Edits to a minibinder against a DUF3006 domain-containing protein

The target was a DUF3006 domain-containing protein from a Gemmatimonadota bacterium.

Target sequence: MTEREAFYSVDRLERAVAVLVGDDGVGLDVLKQALPVKVREGVVLRVRLDAGGKPDWSSATVDDAERERRLQEARDRVERLRRTDPGGDVAL

Starting binder sequence: SEREIKWLIKEWQKAYEALKKGRKAPKFADLGISPWQMKELIKENAPELLEEFEELLEKIRKLQ

The two are predicted to dock like this:
């Protein structure tokens, strides 16, 4: 039996609630007091899933390496956007 | 770089204008860059634009 984990990012904080977004794009309102760690916008949490596939918030840990990996993916997407192409087009 | 950041902010502005008119905003969803990632990219490349982006993001959130 392989235990499953999921990643959630903190999209924003409200007074009592952290709004988390999973990899499936689903937003969840989670009480800050239900999380065993202090969070802020952009924190990526690694969370174990129970047998029913529901997140076990008491297992949540901050995963800075995954946060950095995801931010690098965003940087890579920006690099894949159309850059100036004067070199290509200017080579008429 | 700052040029790409400005371009991305314009795409987010277009999305805001579409939402104001009651339309879907597919362009920034196609970019696959989340609001928190945009803020980090702005901080790295064009920190002077962060306040502008945060104001724009708040406007978008109020329409949703």
């Amino acid at each position: 039996m392989t235990e499953r984990e999921a990643f959630y990012s903190v999209d924003r904080l409200e007074r009592a609630v952290a709004v988390l977004v999973g990899d499936d794009g689903v937003g969840l309102d989670v009480l800050k007091q239900a999380l065993p760690v202090k969070v802020r916008e952009g924190v990526v949490l690694r969370v174990r899933l129970d047998a029913g596939g529901k997140p076990d918030w008491s297992s949540a840990t901050v995963d800075d390496a995954e946060r950095e990996r995801r931010l690098q993916e965003a940087r890579d997407r920006v690099e894949r956007l159309r850059r100036t192409d004067p070199g290509g087009d200017v080579a008429l | 770089s700052e040029r790409e950041i400005k371009w991305l902010i314009k795409e987010w502005q277009k999305a805001y204008e579409a939402l104001k008119k009651g339309r879907k905003a597919p362009k920034f969803a196609d970019l696959g860059i989340s609001p928190w990632q945009m803020k980090e990219l702005i901080k790295e490349n064009a920190p002077e634009l962060l306040e502008e982006f945060e104001e724009l993001l708040e406007k978008i959130r109020k329409l949703q």

All structures and outcomes below were computed, and none was tested by experiment.

Trial 1. The edit was W to I at position 7, in the binder's first helix, where tryptophan lay against target L81. Under this edit, predicted affinity went up, and I7 was carried forward. Isoleucine touched both L81 and V90 of the target, while binder R3 gained a salt bridge to target D85 and a hydrogen bond to the G87 backbone. The smaller hydrophobic side chain probably let the helix settle against this target loop.

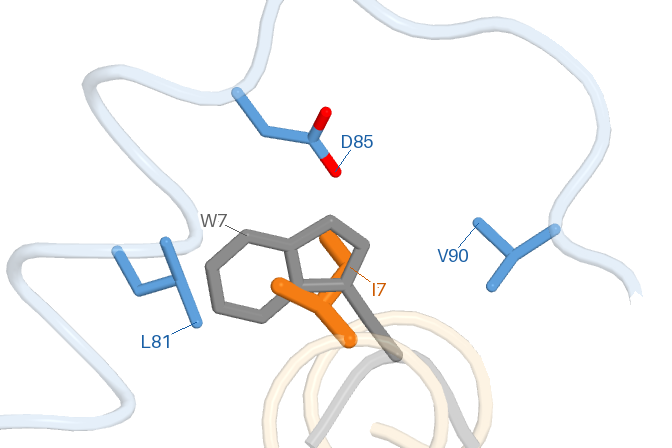
W to I at position 7 beside L81, D85 and V90, with the old side chain gray, the new one orange and target residues blue. The close-ups each come from a single predicted structure, whose polar contacts are dashed; some don't hold up in repeat predictions, and the text doesn't count them.

Trial 2. The edits were K to L at position 10, I to V at 33 and E to Y at 40. K10 had contacted target V90 and the A91 backbone, I33 had touched target R77, and E40 had paired with target R67 beside L71. In silico, affinity fell far below that of the best design so far. L10 met target L92, V33 made only glancing contacts, and Y40 hydrogen-bonded to target R75. Lost salt bridges, from E40 and from binder K39 to target E41, may explain the fall.

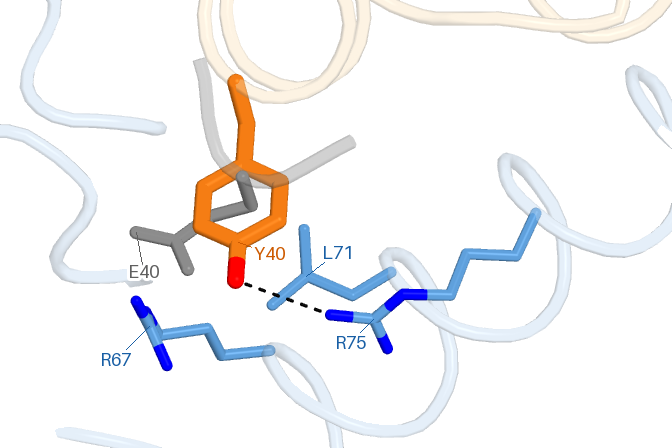
E to Y at position 40, with target R67, L71 and R75.

Trial 3. The edits were R to W at position 3, W to E at 36 and L to F at 41. R3 had held the target's D85–V90 loop. In the second helix, W36 had touched target G42, R67, R70 and L71, and L41 had touched A74, R75 and V78. Interaction was predicted to be strongly disfavoured, and no reliable binding arrangement emerged. Disturbing both helices together probably removed too much support.

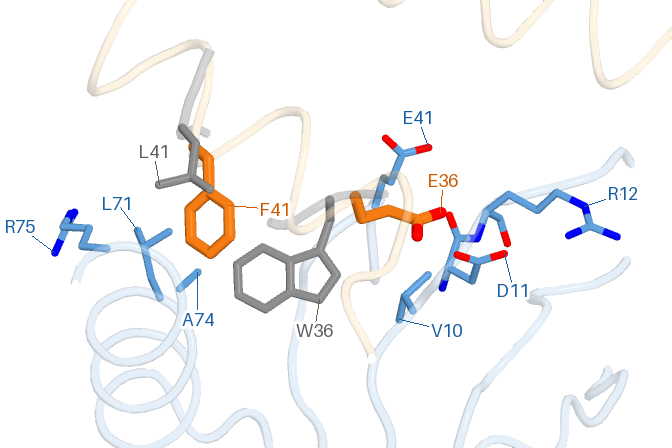
W to E at 36 and L to F at 41, overlaid on the earlier pose, with target residues including E41, L71, A74 and R75.

Trial 4. The edits were E to W at position 4, G to H at 32 and K to R at 39. E4 had lain against target V78, L81 and R82, G32 had grazed target R77, and K39 had paired with target E41. Under these edits, predicted affinity dropped sharply. H32 contacted R77 and R39 kept the salt bridge, but binder positions 4, 7 and 8 all lost target L81. The bulky tryptophan may have displaced the first helix, although it was not tested alone.

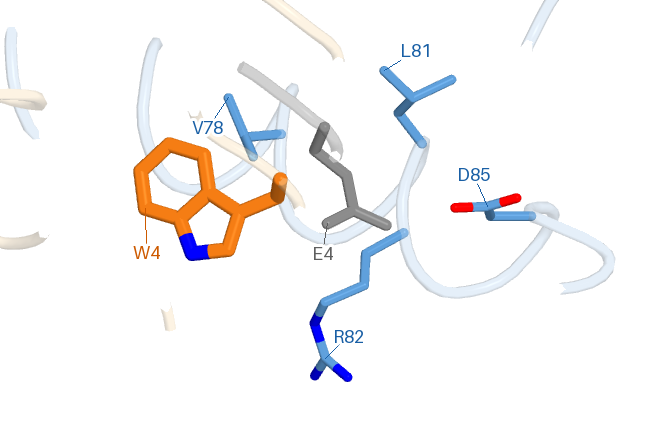
E to W at position 4, with target V78, L81, R82 and D85.

Trial 5. The edits were R to N at position 3, E to D at 4 and L to G at 41, at residues that had contacted the target's D85 loop, V78–R82 and A74–V78, respectively. In silico, affinity fell steeply, and the binder could not be placed with confidence. Every replacement was shorter, and glycine can destabilise helices, so several supports may have failed together.

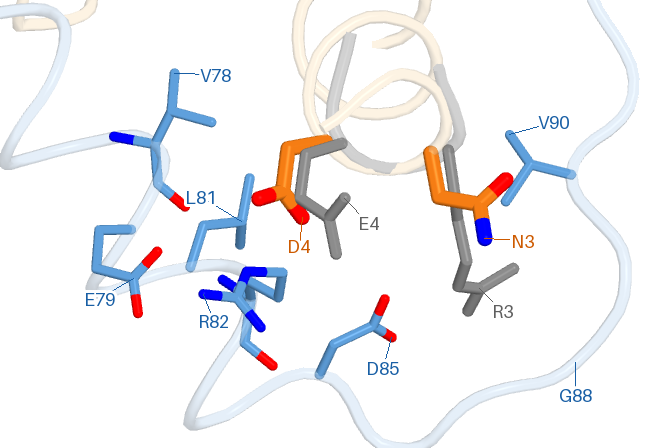
R to N at 3 and E to D at 4, overlaid on the earlier pose, with target residues including V78, L81, R82 and D85.

Trial 6. The edit was R to S at position 61, in the third helix, where arginine hydrogen-bonded to the target's D11 backbone and lay against R12. Interaction was predicted to be disfavoured. Serine made no lasting contact, suggesting that arginine's reach outweighed any repulsion from R12.

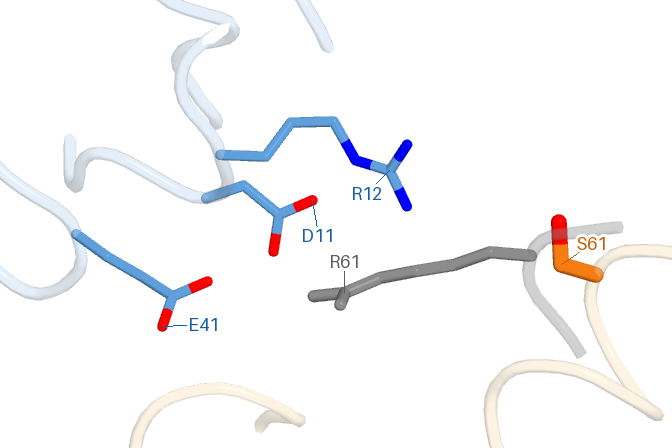
R to S at position 61, with target D11, R12 and E41.

Trial 7. The edit was R to Y at position 3, where arginine paired with target D85 and hydrogen-bonded to the G87 and G88 backbone. Under this edit, predicted affinity went down. Tyrosine hydrogen-bonded to D85, but the backbone bonds disappeared, and binder K6 lost target V90 and L92. A neutral hydroxyl apparently could not replace arginine's charge and multiple donors.

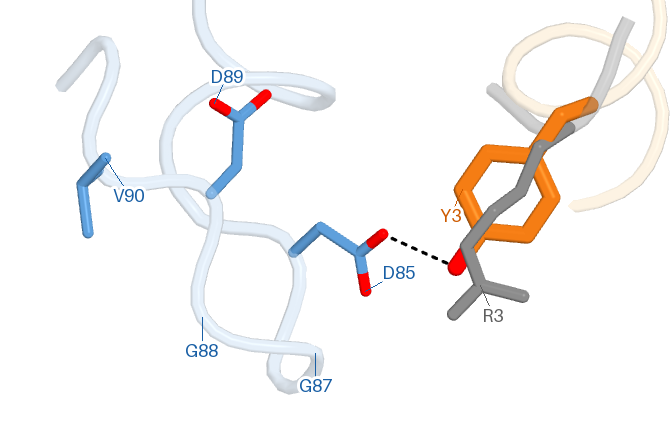
R to Y at position 3, with target D85 and G87 to V90.

Trial 8. The edit was R to K at position 3, replacing the same loop-binding arginine. In silico, this lowered affinity. Lysine found no stable partner, and binder K6 and I7 both lost target V90. Charge alone therefore seemed insufficient, with the loop probably needing arginine's broad guanidinium group.

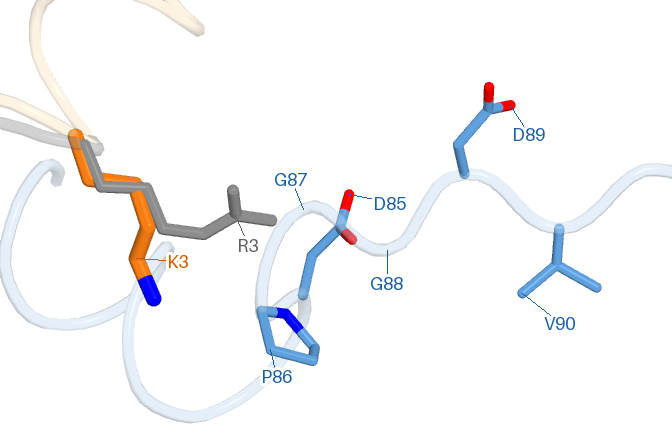
R to K at position 3, with the target loop from D85 to V90.

Trial 9. The edits were I to Y at position 33, Q to I at 37 and K to I at 39. I33 had touched target R77, Q37 had contacted target A74 and the R70 backbone, and K39 had paired with target E41. Interaction was predicted to be disfavoured. The binder shifted, with Y33 against target A74 and R77, I37 against L71, and I39 unengaged. Isoleucine could supply neither the hydrogen bond nor the salt bridge, which plausibly contributed.

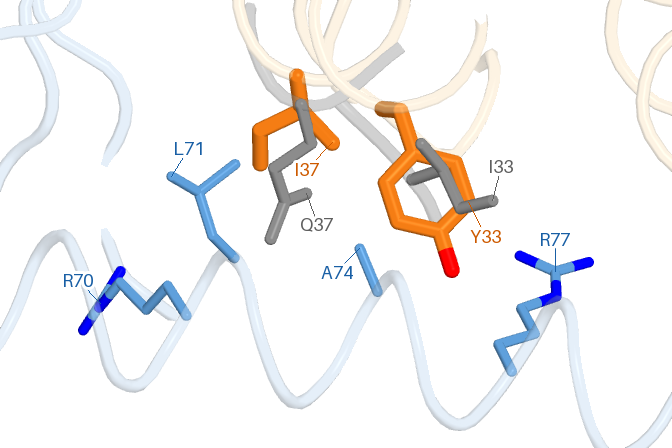
Q to I at 37 and I to Y at 33, with target R70, L71, A74 and R77.

Trial 10. The edit was E to Q at position 4, where glutamate lay against target V78, L81 and R82, near the like-charged D85. Under this edit, predicted affinity rose, and Q4 joined I7 in the best design so far. Glutamine preserved the packing and hydrogen-bonded to D85, apparently turning repulsion into attraction with little change in shape.

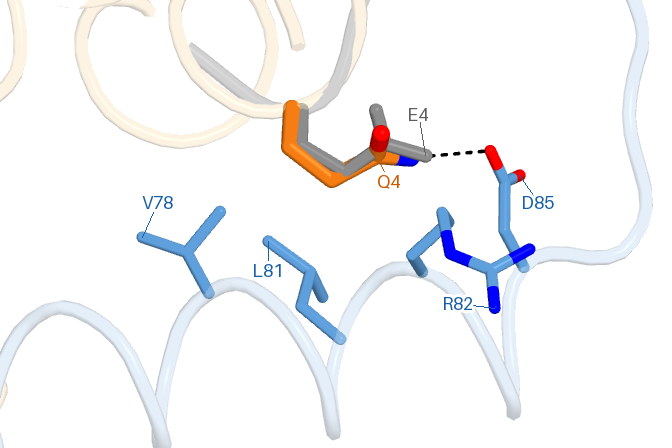
E to Q at position 4, with target V78, L81, R82 and D85.

Trial 11. The edits were A to V at position 29 and D to E at 30, both in a loop, and K to A at 62. Only A29 had even brushed the target, at G25. In silico, affinity fell sharply. None of the new residues engaged the target, yet binder R3 and Q4 lost hydrogen bonds to target G88 and D85. The local contacts did not explain this distant effect.

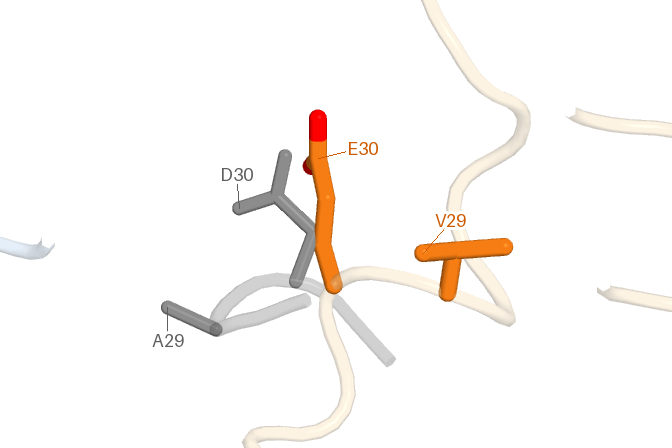
A to V at 29 and D to E at 30, with the old binder overlaid on the new pose and no target residue near enough to draw.

Trial 12. The edit was I to V at position 33, a loop residue resting against target R77. Interaction was predicted to be essentially unaffected, and I33 was retained. Valine still reached R77, although binder G32 lost its hydrogen bond there and I7 lost target L81. This suggested that the fall in trial 2 owed more to the accompanying edits.

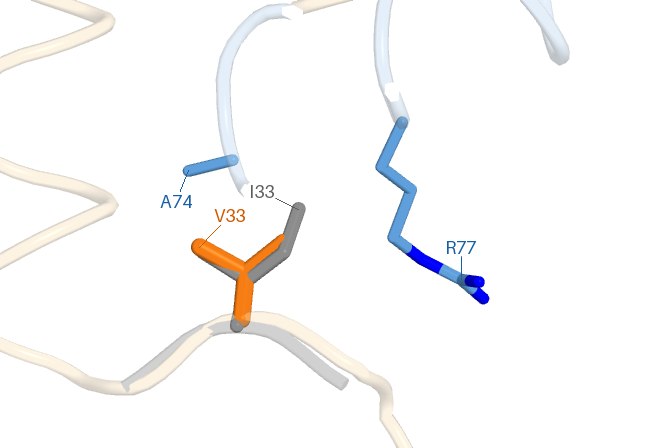
I to V at position 33, with target A74 and R77.

Trial 13. The edit was E to H at position 48, a third-helix site without persistent target contact. Under this edit, predicted affinity held about steady, and E48 was kept. Histidine also stayed clear of the target, which probably explained the tolerance.

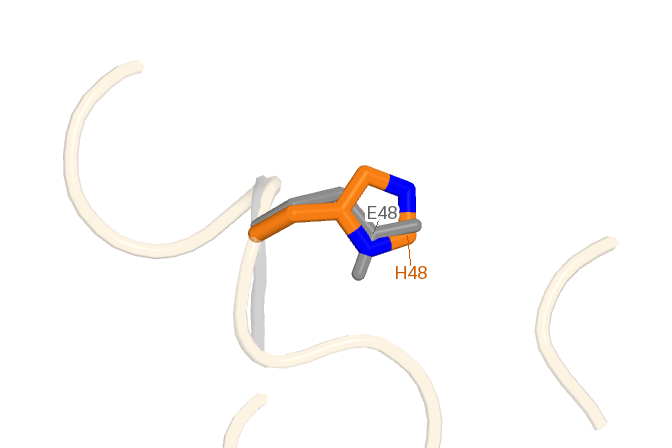
E to H at position 48, with no target residue near enough to draw.

Trial 14. The edits were S to E at position 1, L to Y at 41 and E to F at 52. S1 and E52 had only skimmed target V78 and L92, respectively, whereas L41 had nestled against target A74, R75 and V78. In silico, affinity dropped greatly, leaving no dependable model of the complex. Tyrosine may have crowded the leucine site, although position 41 was never edited alone.

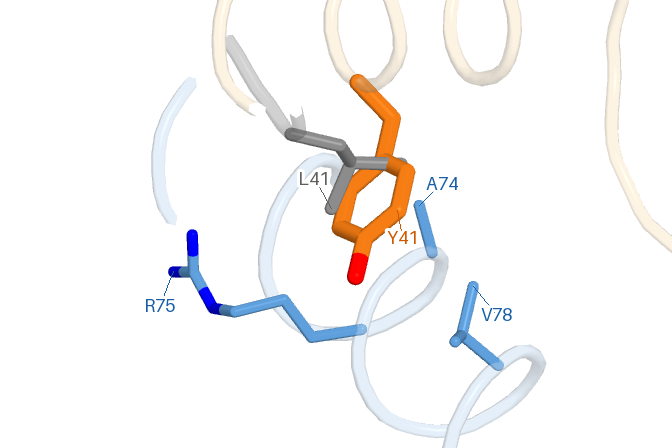
L to Y at position 41, with target A74, R75 and V78.

Trial 15. The edit was E to I at position 44, where glutamate in the second helix formed a salt bridge with target R75. Interaction was predicted to be strongly disfavoured. Isoleucine made no sustained contact, so losing the charge pair was the likely cause.

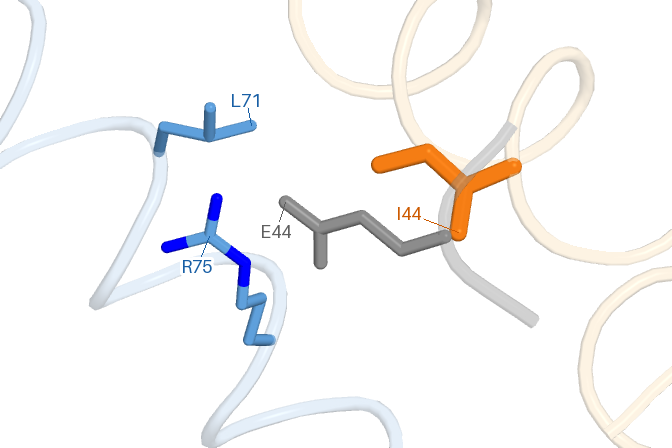
E to I at position 44, with target L71 and R75.

Trial 16. The edits were S to A at position 34, E to Y at 52 and E to K at 58. Only E52 had approached the target, grazing L92. Under these edits, predicted affinity went up, and all three were kept. Y52 lay against L92, A34 and K58 stayed unengaged, and binder R3 lost target V90. An aromatic ring plausibly suited that leucine, but its contribution was not isolated, and F52 had been part of the much poorer variant in trial 14.

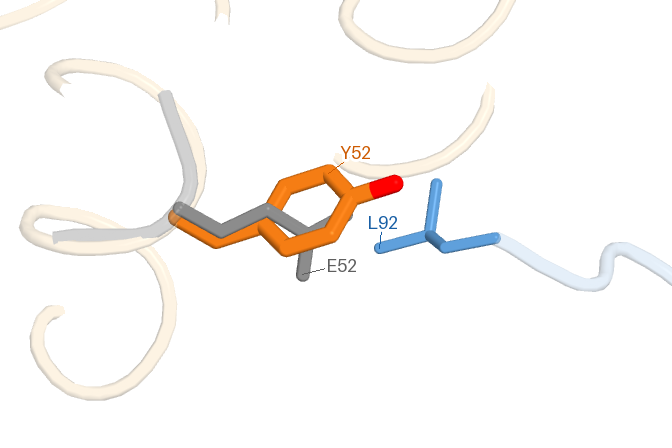
E to Y at position 52, with target L92.

The best design overall carried Q4, I7, A34, Y52 and K58, and was confidently modelled, with far better predicted binding than the starting design.

Final binder sequence: SERQIKILIKEWQKAYEALKKGRKAPKFADLGIAPWQMKELIKENAPELLEYFEELLKKIRKLQ

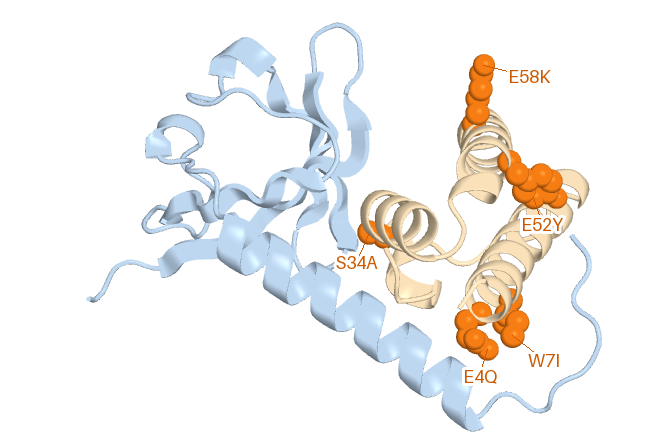
The final complex, with the target pale blue, the binder pale orange and side chains differing from the start as orange spheres.

Against this target, the predictions favoured arginine at binder position 3 for the target's D85 loop, a neutral amide at 4 beside D85, and a compact hydrophobic residue at 7 between L81 and V90. They also favoured an acid at 44 opposite target R75 and arginine at 61 near target D11. Support for the rest came only from combined edits: W36, Q37 and L41 along the target helix, K39 and E40 paired with target E41 and R67, and Y52 against target L92. The predictions argued against replacing R3, even with lysine, or trading salt bridges for hydrophobic side chains, and more tentatively against markedly changing side-chain size at positions 4 and 41.